User: The target is a Streptomyces bacterial transcriptional activator domain-containing protein: MRGRPFSGADLTWAAARIQEMLVRITDVAHTLATWHRTAPRPDLTAARRVVTRGLDIDDSAEILYQDWMLIENQAGNRAGVSAAYETLRTVNQRLEIGMEGETEKVFDTIMSRTAS
The starting design is a 77-residue minibinder: MDNEEKKKLIAWLEKEMKKTAKFVEKFKKMVKEAKKKGEESKDLAEELKIAKKYQKKFDKFFDDVIEDLKKEIKKNQ

The two are predicted to dock like this:
């Protein structure tokens, strides 16, 4: 016994399926945001919209905050970059976790005006 | 992404929506069978409520993305 009985309810199965779908939605949002941002004629409004839709589903998806910062940087909106970073910081504080190193690199690169 | 790649993504998204619907229907059946056997629990009912909540969220996301892609395809025809 691993500490509690499994009564035939498939709770681990349900949780695993939900987590799988959260990952897929994040992947779709990230892929489409990148596509809109890097198209020959970028559509930053569409990129921001799909990131927002992804974050409405999972507001802890740190890669989408990286996308958000890149989108706002490309739009010339430095206040928006800061807002995205601070929003994630608040989320990570609520979850009692640290910021990923890649997120810090993205933010530092943008704010130092170093070419990405 | 050209219009053919957008159509493939739409089909994939529609397939993912069907998978989510099948997942929730399977869970509904599991809860119903547990109730029939007198094994119903508050945890099972709560997990089904959570699964239905996420189904709504996932369907909204997929529908919105599919609608945007269809508009883009129409603009490029």
């Amino acid at each position: 016994m691993r500490g509690r009985p499994f009564s035939g309810a498939d709770l681990t199965w349900a949780a695993a399926r939900i987590q799988e779908m959260l990952v897929r939605i994040t992947d779709v949002a990230h892929t489409l945001a990148t596509w809109h941002r890097t198209a020959p004629r970028p559509d930053l409004t569409a990129a921001r919209r799909v990131v927002t839709r992804g974050l409405d589903i999972d507001d802890s998806a740190e890669i989408l905050y990286q996308d958000w910062m890149l989108i706002e940087n490309q739009a010339g909106n430095r206040a928006g970059v800061s807002a995205a970073y601070e929003t994630l910081r608040t989320v990570n504080q609520r979850l009692e976790i640290g910021m990923e190193g890649e997120t810090e690199k993205v933010f530092d690169t943008i704010m130092s005006r170093t070419a990405s | 992404m050209d219009n053919e790649e957008k159509k493939k993504l739409i089909a994939w998204l529609e397939k993912e929506m069907k998978k989510t619907a099948k997942f929730v229907e399977k869970f509904k059946k599991m809860v119903k069978e547990a109730k029939k056997k007198g094994e119903e629990s508050k945890d099972l009912a709560e997990e089904l409520k959570i699964a239905k909540k996420y189904q709504k969220k996932f369907d909204k996301f997929f529908d919105d993305v599919i609608e945007d892609l269809k508009k883009e395809i129409k603009k490029n025809q």
Where do they meet?

Reply: The binder's two helices cover a mostly helical, hydrophobic stretch of the target, running from Trp13 through Ile18, Met21, Ile25 and Val28 to Trp35, with Arg24 and Arg53 alongside. Every structure and effect described here is computed, not measured. Each round mutates the incumbent, the best binder so far.

User: Does changing alanine 51 to lysine, tyrosine 54 to methionine and phenylalanine 61 to threonine raise, lower or preserve binding?

Reply: It lowers predicted binding sharply, leaving no reliable pose. Binder Phe61 originally nestles among target Ile25, Val28 and Ile57, while binder Tyr54 covers target Ile18 and Leu22. Removing both rings probably strips away hydrophobic packing, though no mutation is isolated.

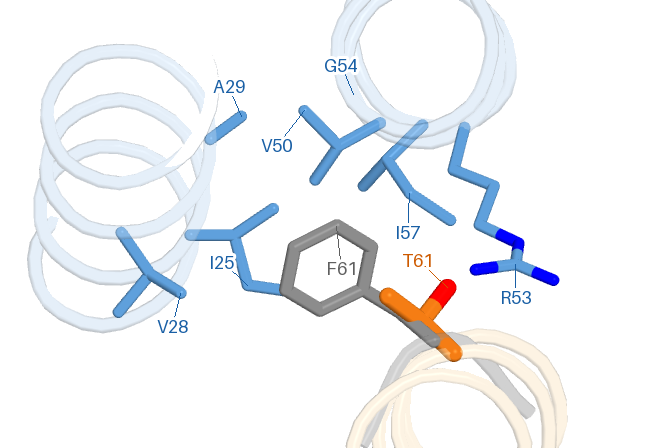
Phenylalanine 61 to threonine, overlaid on the earlier pose near target Ile25 and Ile57, with the old side chain gray, the new orange and the target blue. These views use one predicted model apiece and draw its polar contacts as dashes; the description keeps to bonds found in a majority of the models.

User: How do phenylalanine 23 to leucine, phenylalanine 61 to leucine and glutamate 72 to tyrosine affect recognition?

Reply: Predicted recognition suffers badly, and the binder's placement becomes uncertain. In the incumbent, Phe23 lies against target Trp13 and Ile18, while Glu72 only grazes the target. Leucine is hydrophobic but may be too small to replace the rings.

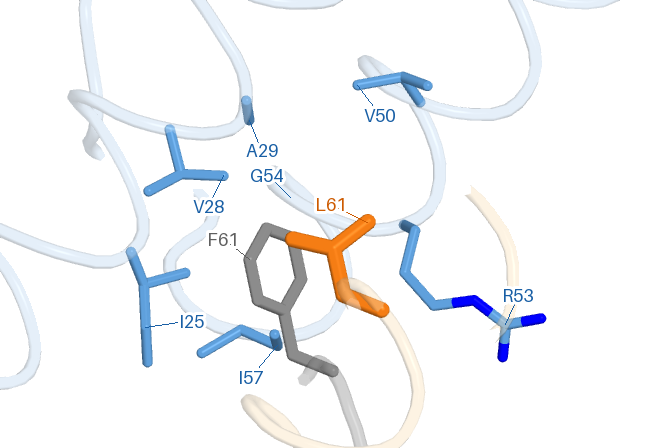
Phenylalanine 61 to leucine, near target Ile25, Val28 and Ile57.

User: Is binding lost or gained with phenylalanine 58 to glutamine?

Reply: It's gained in the prediction, making this the incumbent. The ring touches target Met21, Leu22, Ile25 and Ile57; glutamine keeps only Ile25, but binder Leu44 and Glu47 gain contacts. A slimmer side chain may let the helix settle better.

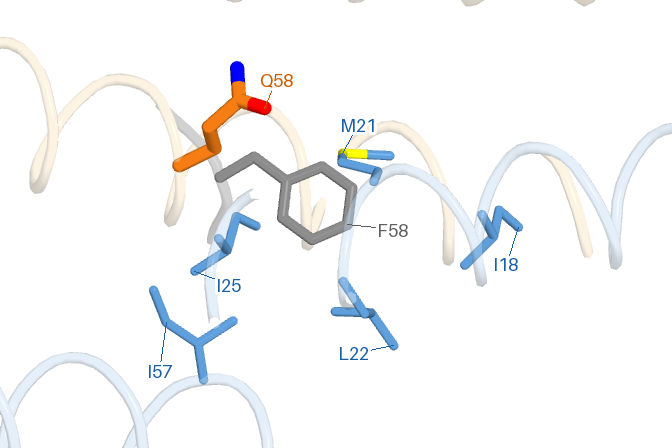
Phenylalanine 58 to glutamine, near target Met21 and Ile25.

User: After glutamate 72 to methionine, does it bind more or less avidly?

Reply: Apparently neither; predicted binding is unchanged, so the incumbent stays. Methionine reaches target Trp35 where glutamate has no steady partner, but an added contact need not bring an advantage.

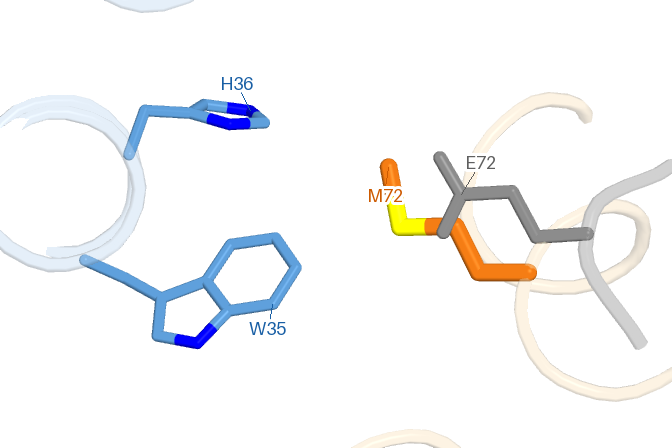
Glutamate 72 to methionine, near target Trp35 and His36.

User: What do isoleucine 50 to valine, glutamine 58 to isoleucine and aspartate 64 to glutamate do to binding?

Reply: They lower modelled binding greatly. Binder Ile58 adds target Met21, and binder Glu64 keeps the salt bridge to target Arg53, but binder positions 47 and 50 both leave target Ile18. Uncovering that hydrophobic residue may contribute.

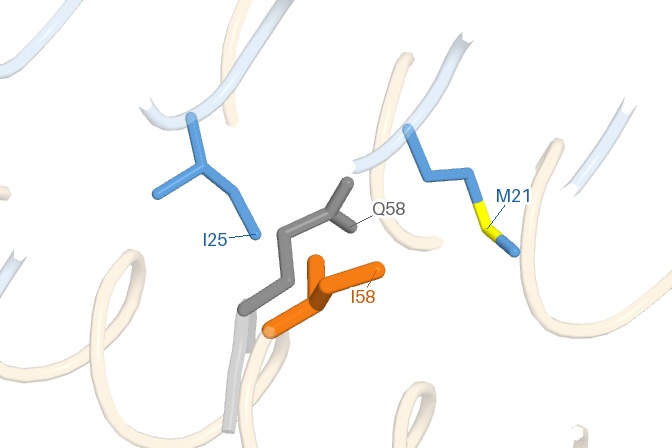
Glutamine 58 to isoleucine, near target Met21 and Ile25.

User: How does recognition respond to methionine 1 to proline, glutamate 5 to glutamine and glutamate 40 to tyrosine?

Reply: Predicted recognition improves, and all three are carried forward. Binder Pro1 rests on target Trp35 as methionine does, binder Gln5 newly brushes it, and position 40 still lacks a steady partner. Binder Trp12 gains packing against target Arg24, but no single mutation can take the credit.

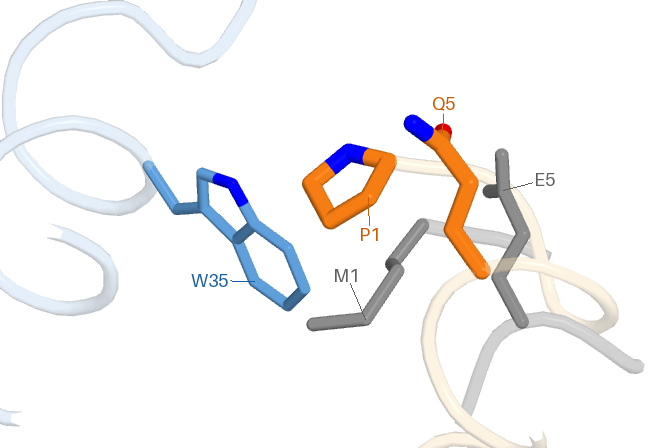
Methionine 1 to proline and glutamate 5 to glutamine, near target Trp35.

User: Is binding lost or gained with glutamate 39 to glutamine, serine 41 to valine and tyrosine 54 to isoleucine?

Reply: It's predicted to be preserved, and the incumbent stays. Binder position 54 keeps target Met21 and Leu22 but gives up Ile18 and Ile57. A new salt bridge from binder Lys57 to target Asp56 may compensate.

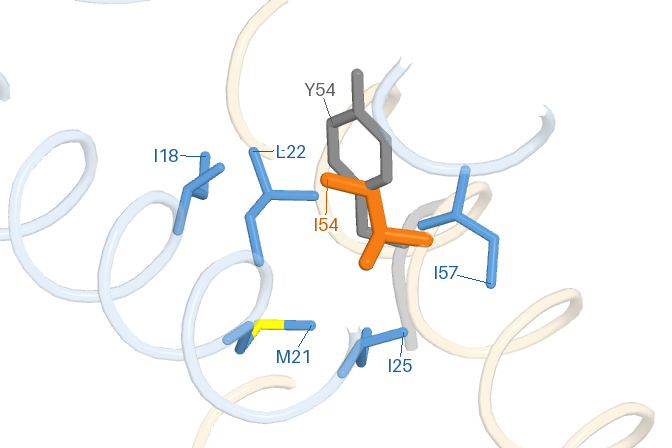
Tyrosine 54 to isoleucine, near target Ile18, Met21 and Leu22.

User: After lysine 26 to asparagine, phenylalanine 27 to leucine and lysine 37 to tyrosine, is binding more or less avid?

Reply: Neither, by prediction, so none is kept. Binder positions 26 and 27 release target Trp13, while binder Met30 and Glu33 pick up target Phe6, possibly an even trade.

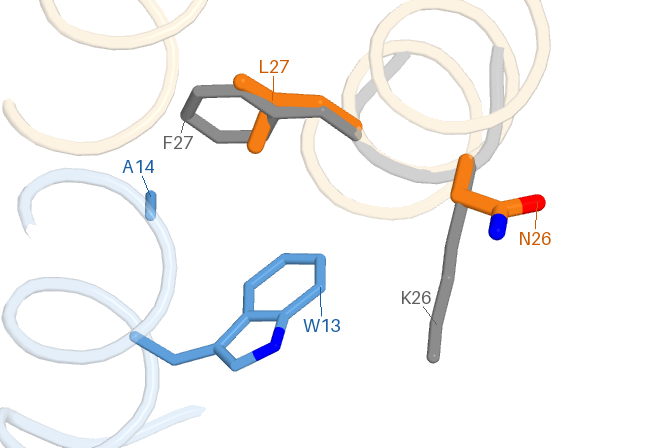
Phenylalanine 27 to leucine and lysine 26 to asparagine, near target Trp13 and Ala14.

User: Do lysine 6 to leucine, leucine 9 to phenylalanine and isoleucine 50 to leucine raise, lower or preserve binding?

Reply: They preserve computed binding, and the incumbent stands. Binder Leu6 settles onto target Trp35, binder Phe9 extends to target Val28 and Leu32, and binder Leu50 retains target Ile18. The extra packing brings no evident benefit.

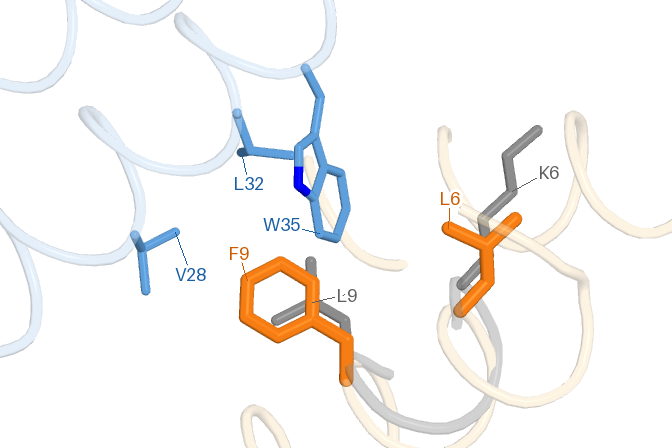
Leucine 9 to phenylalanine and lysine 6 to leucine, near target Val28, Leu32 and Trp35.

User: What happens to recognition with lysine 37 to leucine, glutamine 58 to leucine and valine 65 to phenylalanine?

Reply: It suffers greatly in the prediction. Binder position 65 still meets target Leu32, but binder Leu58 loses target Met21 and binder Phe62 leaves target Ile25. The added ring may crowd the interface, or position 58 may prefer a polar group.

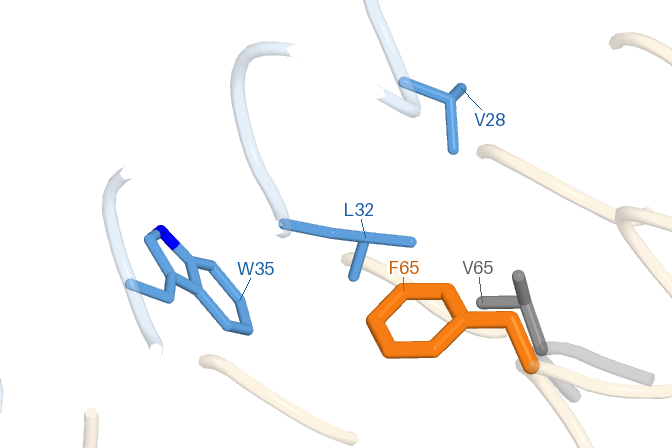
Valine 65 to phenylalanine, near target Val28, Leu32 and Trp35.

User: Is binding lost or gained with tryptophan 12 to glutamate, phenylalanine 27 to tryptophan and phenylalanine 61 to lysine?

Reply: Predicted binding declines steeply, with no dependable arrangement. The incumbent's Trp12 covers target Arg24 and Val28, and its Phe61 fills the neighbouring hydrophobic patch. Charges are costly to bury, which plausibly contributes.

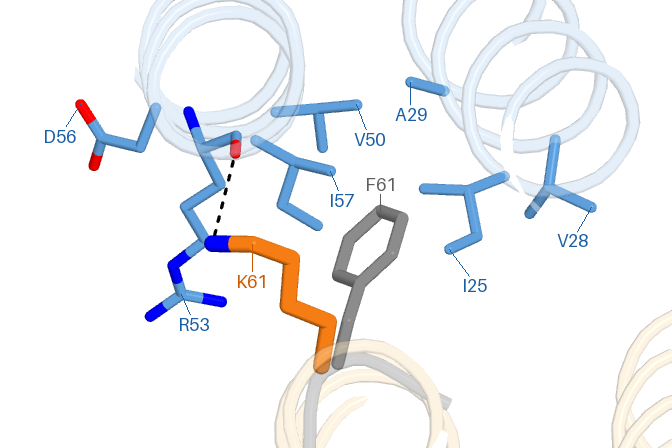
Phenylalanine 61 to lysine, near target Ile25, Val28 and Arg53.

User: After glutamate 39 to methionine, does it bind more or less avidly?

Reply: Modelled binding looks unchanged, and the mutation is dropped. The binder's loop loses its contact with target Pro5, which therefore seems dispensable.

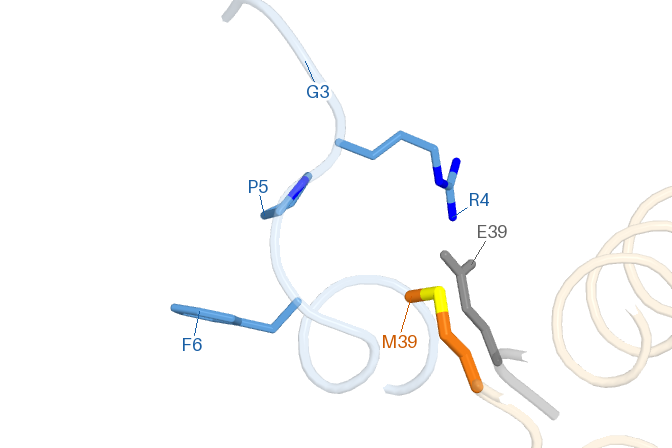
Glutamate 39 to methionine, near target Pro5 and Phe6.

User: Does proline 1 to phenylalanine raise, lower or preserve binding?

Reply: It lowers predicted binding. Both residues lie against target Trp35, so the contacts don't explain it. Proline's compact, rigid ring may suit the start of the chain better.

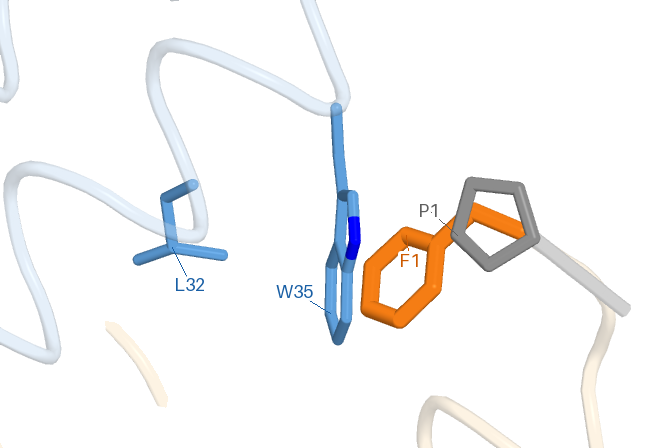
Proline 1 to phenylalanine, near target Leu32 and Trp35.

User: How does phenylalanine 27 to tyrosine affect recognition?

Reply: Recognition is expected to suffer. The ring keeps target Ala14 but loses Trp13, and binder Met30 and Glu47 also shed contacts. The added hydroxyl may fit poorly in this nonpolar spot.

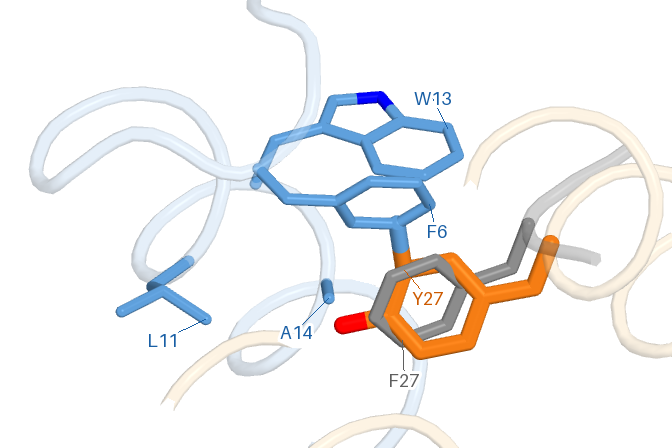
Phenylalanine 27 to tyrosine, near target Trp13 and Ala14.

User: Is binding lost or gained with phenylalanine 23 to leucine alone?

Reply: Computed binding declines. Leucine retains target Trp13 and Arg17 but no longer reaches Ala14, Ile18 or Met21. With this mutation isolated, the broad ring appears to matter for spanning the patch.

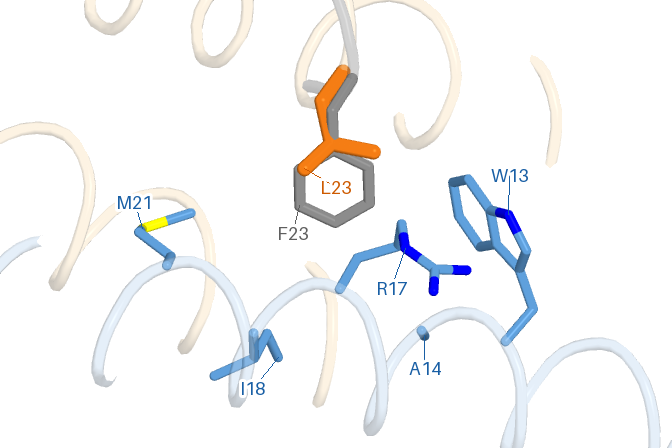
Phenylalanine 23 to leucine, near target Trp13, Ile18 and Met21.

User: After proline 1 to methionine, leucine 44 to glutamate and lysine 57 to valine, is binding more or less avid?

Reply: Far less avid, by prediction. The positions keep their respective target partners, Trp35, Phe6 and Ile57, so direct contacts offer no explanation. Binder Phe23 and Glu47 both lose target Ile18, suggesting a wider shift.

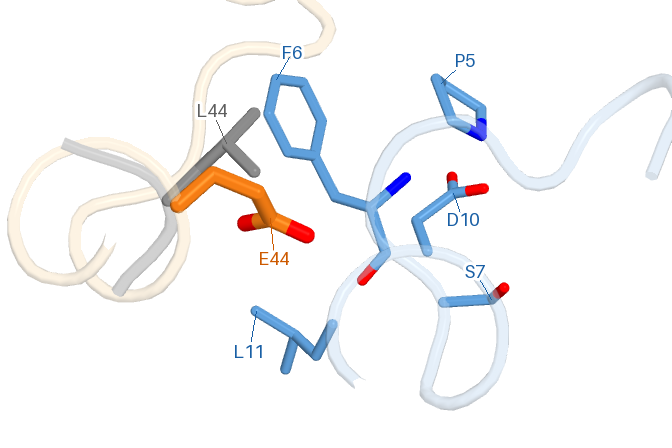
Leucine 44 to glutamate, near target Phe6, Asp10 and Leu11.

User: Do lysine 37 to arginine, glutamate 39 to tyrosine and glutamine 58 to histidine raise, lower or preserve binding?

Reply: They preserve predicted binding, leaving the incumbent in place. Binder Tyr39 keeps target Pro5, and binder His58, polar like glutamine, keeps target Met21 and Ile25. Binder Asp64 loses its salt bridge to target Arg53 without evident net cost.

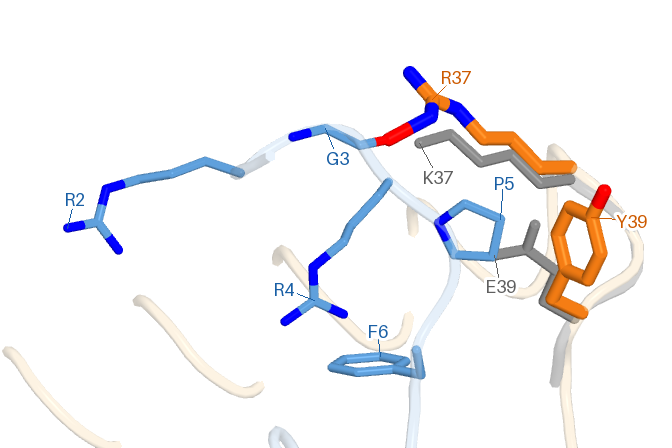
Glutamate 39 to tyrosine and lysine 37 to arginine, near target Gly3 and Pro5.

User: How do phenylalanine 23 to aspartate, glutamate 39 to tyrosine and phenylalanine 61 to glutamate affect recognition?

Reply: Modelled recognition suffers severely. Binder Asp23 sits near the like charge of target Glu20, and binder Glu61 trades hydrophobic packing for a salt bridge to target Arg53. Neither that bridge nor binder Tyr39's wider loop contacts seem to replace the lost rings.

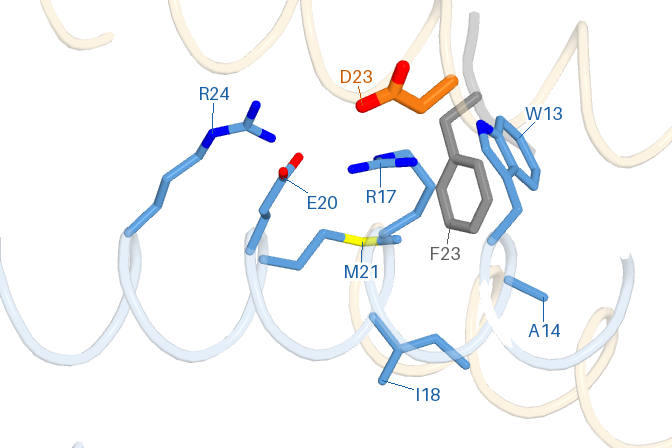
Phenylalanine 23 to aspartate, near target Arg17 and Glu20.

User: Is binding lost or gained with glutamate 47 to arginine, glutamine 58 to alanine and phenylalanine 61 to arginine?

Reply: Predicted binding declines sharply, and no trustworthy pose emerges. The original residues cover target Leu11, Ile18, Met21 and Ile25, among others. Binder Arg61 would bring positive charge into a hydrophobic patch beside target Arg53, though the other mutations may share the blame.

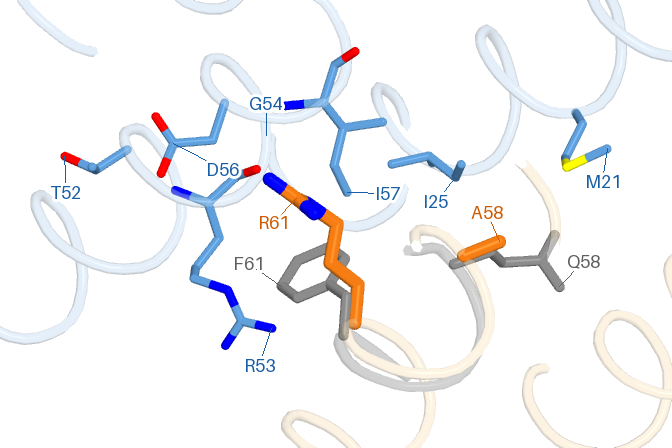
Phenylalanine 61 to arginine and glutamine 58 to alanine, overlaid on the earlier pose near target Met21, Ile25 and Arg53.

User: Which design is best overall?

Reply: The incumbent combining phenylalanine 58 to glutamine, methionine 1 to proline, glutamate 5 to glutamine and glutamate 40 to tyrosine. It is predicted to bind far better than the start, with a confidently modelled interface.

Its sequence is: PDNEQKKKLIAWLEKEMKKTAKFVEKFKKMVKEAKKKGEYSKDLAEELKIAKKYQKKQDKFFDDVIEDLKKEIKKNQ

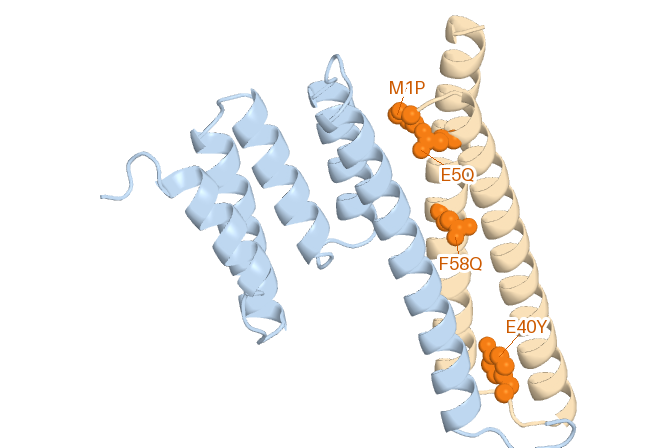
The final complex, with the target pale blue, the binder pale orange and side chains that differ from the start as orange spheres.

User: What does this target want from a binder?

Reply: The predictions favor phenylalanines on two hydrophobic patches: binder Phe23 across target Trp13, Ile18 and Met21, and binder Phe61 among target Ile25, Val28 and Ile57. Every variant replacing Phe61 fares far worse, although always alongside other mutations.

Elsewhere on the binder, they favor glutamine over phenylalanine at 58, phenylalanine over tyrosine at 27, and proline over phenylalanine at 1. Position 39 is tolerant, and extra packing around target Trp35 adds little. They weigh against shrinking or charging the rings at 23 and 61, and generally against uncovering target Ile18.